Designing an antibody Fv against a Streptomyces DksA C4-type domain-containing protein

Target sequence: MLAVSERVTGLNGAPDQTIWHKPVGRIVDEWQNIACSAEEGILSPRAKEDVPIRLDRENEAWCPDCLNLHRQQRRATTQEPPR

Starting VH and VL, each numbered sequentially: VH: QVQLQESGPGLVAPSQSLSITCTVSGFSLTSYIVNWVRQPPGKGLEWLGMIDSGGTTNYNSALKSRLSISKDNSKSQVFLKMNSLHTDDTARYYCARSENNVMDYWGQGTTVTVSS VL: DIVLTQSPASLSASVGETVTITCRASGNANRYLAWYQQKQGKSPQLLVYYASILADGVPSRFSGSGSGTQYSLKINSLQPDDFGSYYCQHFIGGYTFGGGTKLEIK

Predicted structure:
Amino acid sequence: MLAVSERVTGLNGAPDQTIWHKPVGRIVDEWQNIACSAEEGILSPRAKEDVPIRLDRENEAWCPDCLNLHRQQRRATTQEPPR
Amino acid sequence: QVQLQESGPGLVAPSQSLSITCTVSGFSLTSYIVNWVRQPPGKGLEWLGMIDSGGTTNYNSALKSRLSISKDNSKSQVFLKMNSLHTDDTARYYCARSENNVMDYWGQGTTVTVSS
Amino acid sequence: DIVLTQSPASLSASVGETVTITCRASGNANRYLAWYQQKQGKSPQLLVYYASILADGVPSRFSGSGSGTQYSLKINSLQPDDFGSYYCQHFIGGYTFGGGTKLEIK
């Protein structure tokens, strides 16, 4: 899935986490809108990447809402009913 | 068909080291995380550590000084070593594959008893 | 590290009943929470991940919910095959399991 990263700082010596979001539209004024929120986004985002849905590295995760939206969109594209 | 199978010593004396091998099939170790989890008799699950697709490891902070995880991608094997065993290390030891940081396939586990 | 407290520690119920098991996190888990089922003498199996997404092949009578520090697993219309232990797990910034909930036949 095409995705944009949010870096979340680790606490108490824990490593930083990368949270992947589904982007919406173009970057405007260094702001990237994300699919999980009409009001929130990522300031000065890194380049968008084609990230596999299956994550195989530590300290990475999907935003739960973005992942759920992707799963719903795939069902609609394959014409499978929602569960 | 995804499978994981643990193989260990069964009985080990205190102060010695534990070595367990997880043999996997149906997926590549270069594409998935593998975790180690243990369960003492009648008790809950305890995460021990993991090795990711690129070979990076992470360990339970309480056990880190005694644990080592490695793998051989060509043999489809993941290795757990634990030093300085005590009787409290008696447990069933599992390896489990992760997808999206959750363990979707588990081995059957192998029982390790630490006793004189 | 986040500590997960499950309640109840054990529960007796009859086939056909609906039960709810809870998992409280010591800090905001941000829905990075999974539920596992372990039947007596068997390996754990994934039920729910990201708080509410059912794993493939899991019956729809199972559902997960929650956000922040409070999470639940609900089992509608208990079947004989549903008895066993249930564990929640947090999986971002550290990996921790809850203490478990044992679901027994009444």

All structures here are generated by a model, and their effects on binding are predicted rather than measured.

1. In which direction does VH N101D/VL I53L shift affinity? Downward, the prediction says. In the starting design, VH Asn101 in CDR-H3 hydrogen-bonds to the backbone of target Glu60, and VL Ile53 in CDR-L2 rests against target Arg71. The variant has no reliable pose. Aspartate cannot donate a side-chain hydrogen bond and brings negative charge toward a glutamate, but either mutation could be responsible.

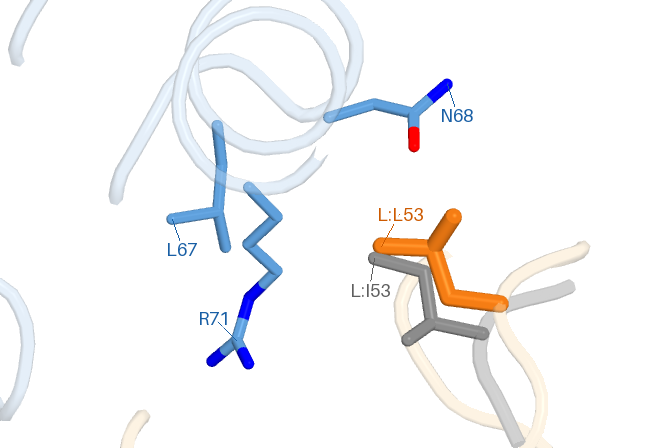
VL I53L beside target Leu67, Asn68 and Arg71, with old side chains gray, new ones orange and target residues blue. In every panel, a dashed line is a polar contact in that particular model; the text follows the consensus of the predictions, so the two can differ.

2. After VH S53Q, does the binder hold the target more or less avidly? Much less avidly, the model suggests. This CDR-H2 serine nestles against target Asp56, hydrogen-bonding to both its backbone and side chain. With glutamine the pose becomes uncertain, perhaps because the longer side chain cannot fit so close.

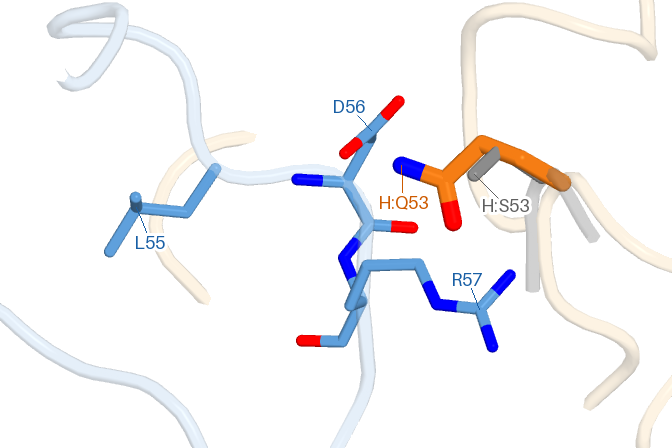
VH S53Q laid onto the earlier design's pose, beside target Leu55, Asp56 and Arg57.

3. Where does the VH I33R/VL N30T variant land relative to the running best? Below it in predicted binding. VH Ile33 in CDR-H1 lies against target Asp56 and Arg57, while VL Asn30 in CDR-L1 only grazes target Pro64. No dependable pose emerges. Arginine beside Arg57 could bring crowding and repulsion, though its effect is not isolated.

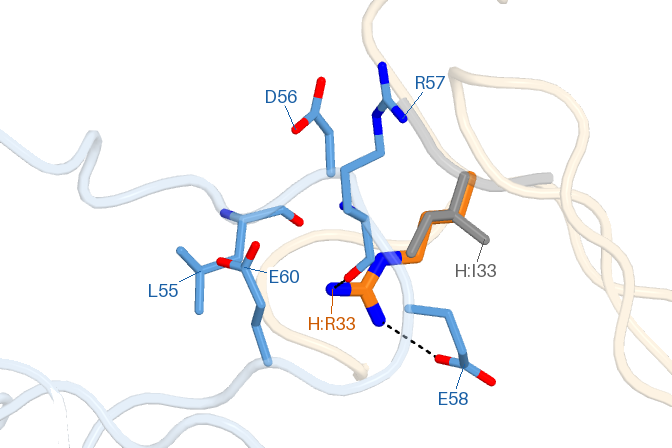
VH I33R beside target Leu55, Asp56, Arg57, Glu58 and Glu60.

4. Which way does VH Y32R move affinity? Downward; computed affinity drops. The CDR-H1 tyrosine leans on target Arg54, and an aromatic ring is a good partner for arginine. The variant cannot be placed confidently, plausibly because it trades that ring for a like charge.

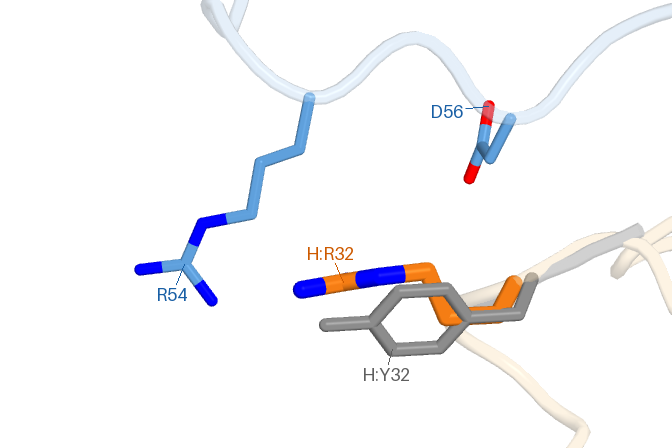
VH Y32R beside target Arg54 and Asp56.

5. Does VL L54T make binding more or less avid? Apparently neither; predicted binding looks unchanged. Leucine and threonine both merely brush target Arg71 from CDR-L2, and VL Ile53's new contact with target Leu67 brings no evident benefit. The starting design remains the running best.

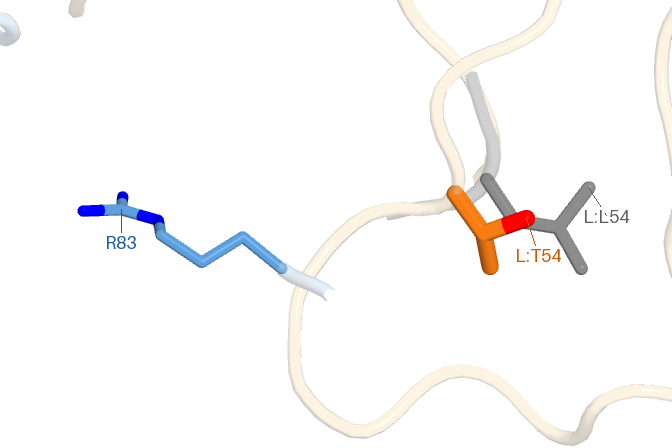
VL L54T with target Arg83.

6. Where does VL N30R/I92L land against the running best? Above it, by prediction, so both mutations carry forward. Where VL Asn30 hardly reached the target, arginine forms a salt bridge with target Glu6. In CDR-L3, Leu92 keeps isoleucine's contact with target Gln17 and exchanges Ala61 for Ile19, which VL Tyr32 now also meets. Charge pairing and hydrophobic packing may both help, despite lost packing on target Trp62 and Arg71.

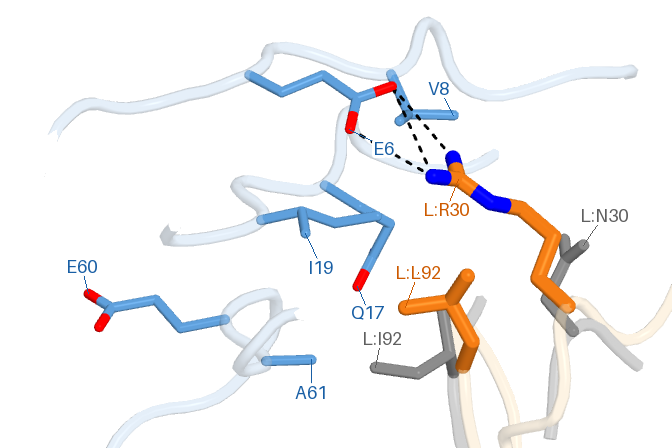
VL N30R/I92L beside target Glu6, Val8, Gln17, Ile19, Glu60 and Ala61.

7. In which direction does the reversion VL L92I shift affinity? Downward; predicted affinity falls. Isoleucine still touches target Gln17 but misses Ile19, and regaining contacts with target Trp62 and Arg71 does not compensate. With VL Arg30 retained, this isolates the value of Leu92, whose branch sits farther from the backbone and probably reaches Ile19 better.

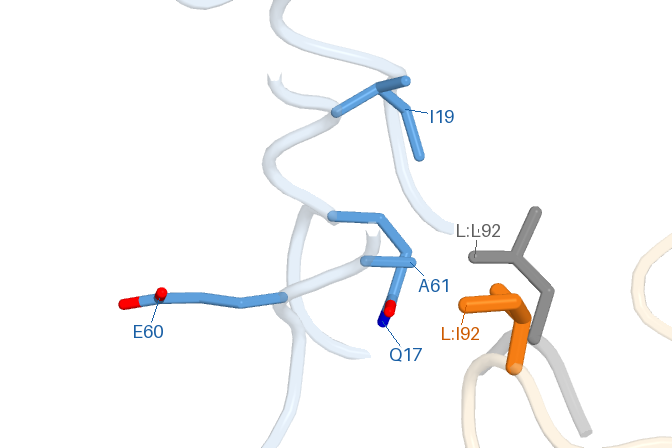
VL L92I beside target Gln17, Ile19, Glu60 and Ala61.

8. After VH S31D, is the target held more or less avidly? Apparently neither, in the model. This CDR-H1 position hydrogen-bonds to target Arg54 through its backbone, which aspartate preserves. The new negative charge lies near target Asp56, with no evident net cost. Serine stays.

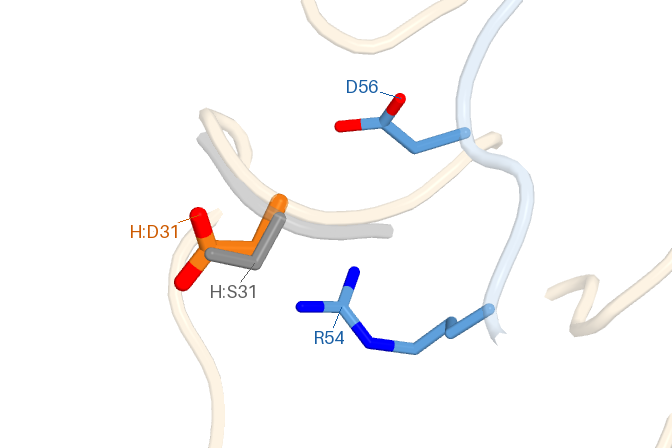
VH S31D beside target Arg54 and Asp56.

9. Where does the VH T30V variant land? On par with the running best in predicted binding. Threonine and valine are similar in shape, and both only skim target Asp56 from the edge of CDR-H1. The hydroxyl seems dispensable, but the mutation is not kept.

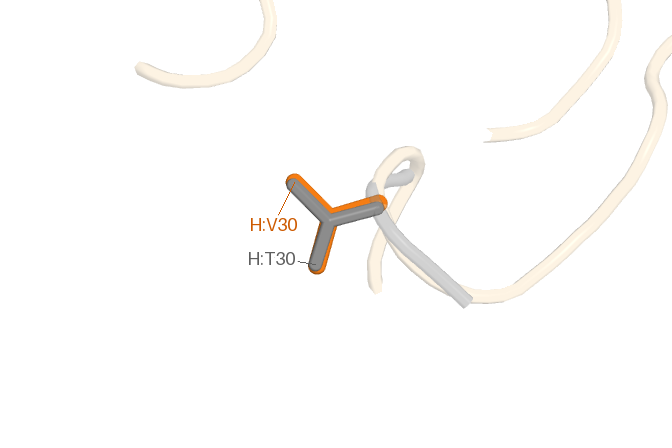
VH T30V, with no target residue close enough to be drawn.

10. Which way does VH S53R move affinity? Sharply downward, by prediction. Arginine might look like a partner for target Asp56, but it replaces serine's close hydrogen bonding and yields no trustworthy pose. As with glutamine, size is a likely problem, and nearby target Arg54 and Arg57 may add repulsion.

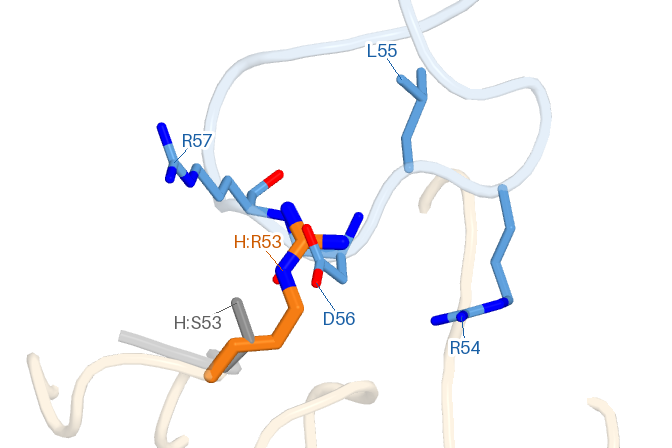
VH S53R laid onto the earlier design's pose, beside target Arg54, Leu55, Asp56 and Arg57.

11. Does VH T30N/VL G93N make binding more or less avid? Neither, it seems; computed binding holds level. VH position 30 still only grazes target Asp56, and VL position 93 in CDR-L3 only grazes target Gln17. Neither asparagine finds a hydrogen-bonding partner on the target, and neither is kept.

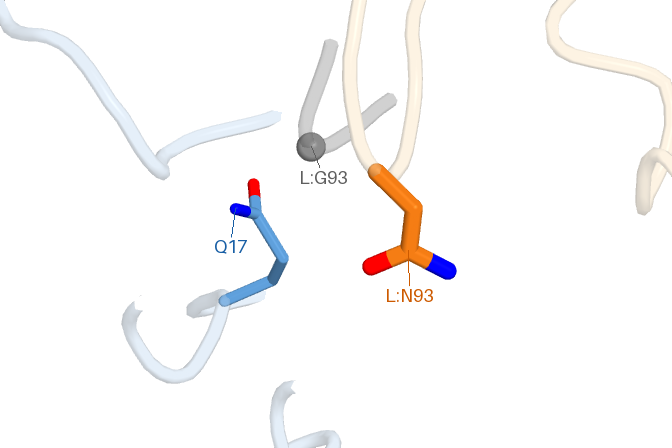
VL G93N beside target Gln17.

12. Where does VL G93F land relative to the running best? Above it in predicted binding, and it carries forward. Glycine offers no side chain, whereas phenylalanine reaches target Val8. VL Tyr95 also gains a hydrogen bond to target Glu58. Since asparagine made no steady contact here, a large hydrophobic ring appears better suited to this surface.

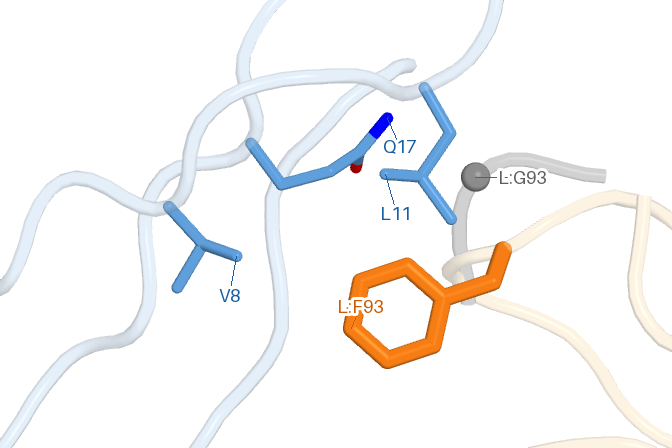
VL G93F beside target Val8, Leu11 and Gln17.

13. In which direction does VH T56S/VL R31K shift affinity? Upward; predicted affinity rises, and both mutations join the running best. In CDR-H2, threonine scarcely met target Glu58, but serine sits against it and forms a hydrogen bond. VH Asn58 and VL Tyr95 give up their bonds to that glutamate, and VH Asp52 now lies near its like charge. In CDR-L1, lysine keeps arginine's salt bridge to target Asp65 and adds packing on Pro64 and Asp65. Either site could supply the gain.

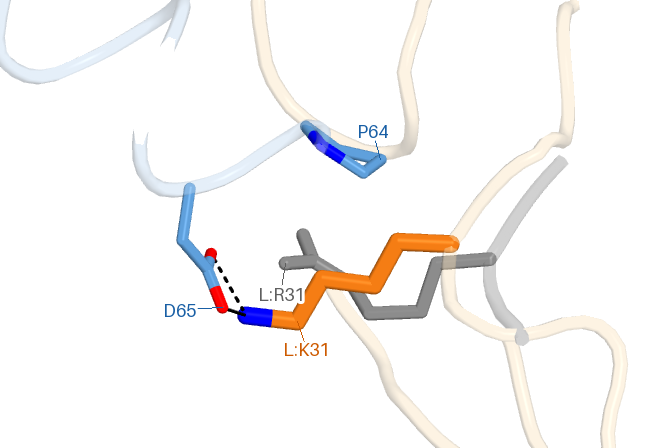
VL R31K beside target Pro64 and Asp65.

14. After VH S56N/VL F93N, is binding more or less avid? Less avid, the model suggests. VH Asn56 loses serine's hold on target Glu58 and just brushes Arg57. VL Phe93, which lies against target Gln17 in the running best, gives way to an asparagine with no lasting contact. Both losses plausibly matter, but their shares are unknown.

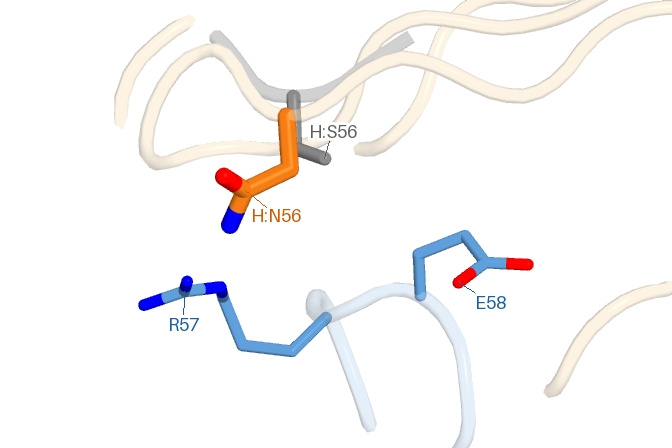
VH S56N beside target Arg57 and Glu58.

15. Where does the VL R30N/S52M variant land? Far below the running best in predicted binding. In CDR-L2, methionine settles against target Asn68, which serine hardly touched. However, VL Asn30 loses the salt bridge to target Glu6, while VL Tyr32 slips off target Ile19 and VL Leu92 off Ala61. Losing arginine is a plausible cause, though methionine may contribute.

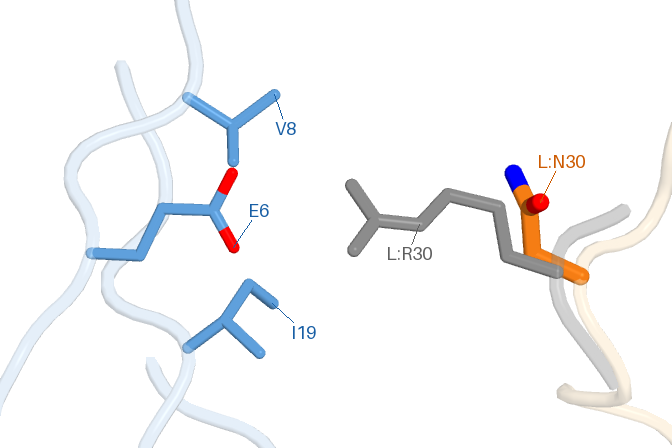
VL R30N beside target Glu6, Val8 and Ile19.

16. Which way does VH S53N move affinity? Steeply downward, by prediction. Asparagine keeps much of the contact with target Asp56, but loses serine's side-chain bond to that residue's backbone and its bond to target Arg57. VH Ser56 also lets go of target Glu58, and VL Phe93 of Gln17. Even a modestly larger side chain seems to disturb the fit.

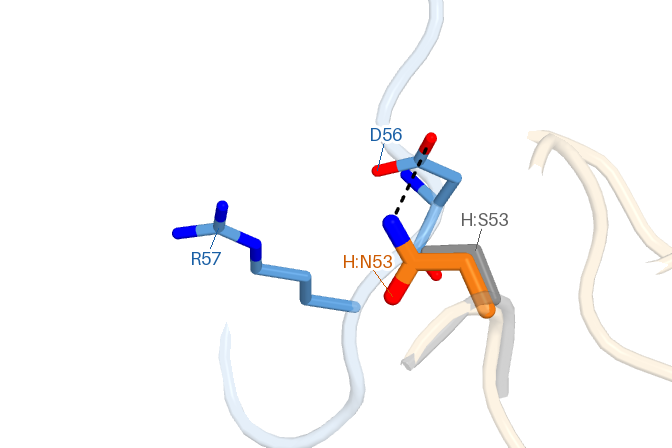
VH S53N beside target Asp56 and Arg57.

17. Does VH E99D/VL Y32W make binding more or less avid? Less avid, according to the model. Aspartate in CDR-H3 still lies against target Arg54. Tryptophan in CDR-L1 preserves tyrosine's packing on target Ile19, Ala61 and Pro64 and its hydrogen bond to the Trp62 backbone. The more distant bond between VH Ser56 and target Glu58 disappears, but the contacts at the mutated sites do not explain the decline.

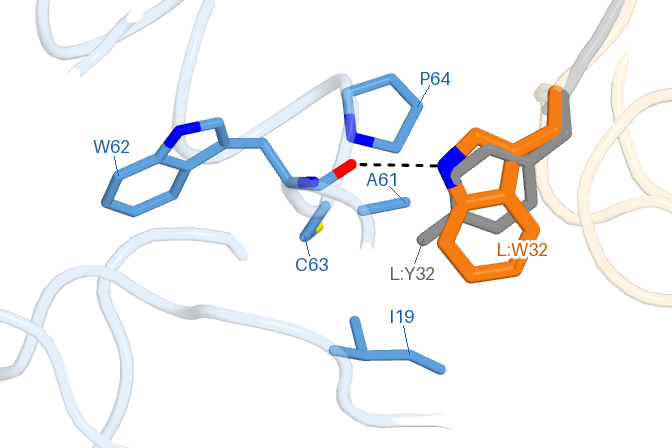
VL Y32W beside target Ile19, Ala61, Trp62, Cys63 and Pro64.

The overall best is variant 13, carrying VH T56S and VL N30R/R31K/I92L/G93F. It is predicted to bind far better than the starting design, with moderate confidence in the modelled interface.

Its sequence: VH: QVQLQESGPGLVAPSQSLSITCTVSGFSLTSYIVNWVRQPPGKGLEWLGMIDSGGSTNYNSALKSRLSISKDNSKSQVFLKMNSLHTDDTARYYCARSENNVMDYWGQGTTVTVSS VL: DIVLTQSPASLSASVGETVTITCRASGNARKYLAWYQQKQGKSPQLLVYYASILADGVPSRFSGSGSGTQYSLKINSLQPDDFGSYYCQHFLFGYTFGGGTKLEIK

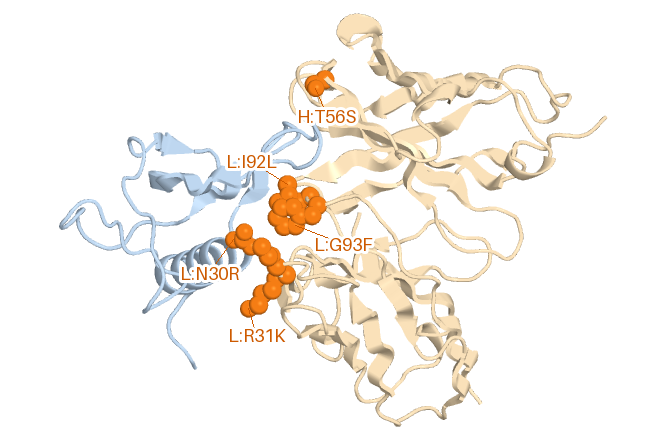
The whole final complex, with the target pale blue, the binder pale orange and side chains that differ from the start as orange spheres.

Along the target's loop from Ile53 to Glu58, the predictions favor a close fit with small polar side chains in CDR-H2. VH Ser53 against target Asp56 and Arg57 is the clearest preference, and VH Ser56 supplies a hydrogen bond to target Glu58. They also favor keeping aromatic VH Tyr32 on target Arg54 and, less certainly, hydrophobic VH Ile33 beside it on Asp56 and Arg57. VH Asn100 and Asn101 provide neutral amides for the target's backbone at Ile53, Leu55 and Glu60.

In VL, the predictions favor positive charges facing the target's acids, with Arg30 at Glu6 and Lys31 at Asp65, though neither was tested alone. They favor hydrophobic side chains over the target's strands, with VL Leu92 reaching Ile19 and VL Phe93 near Val8 and Gln17. VL Tyr32 spans target Ile19, Ala61 and Pro64, and VL Tyr50 covers Pro64 and Leu67.

The changes to avoid, on these predictions, are larger side chains at VH 53, arginine at VH 32 and isoleucine at VL 92. The substitutions tried at VH 30, VH 31 and VL 54 make little predicted difference.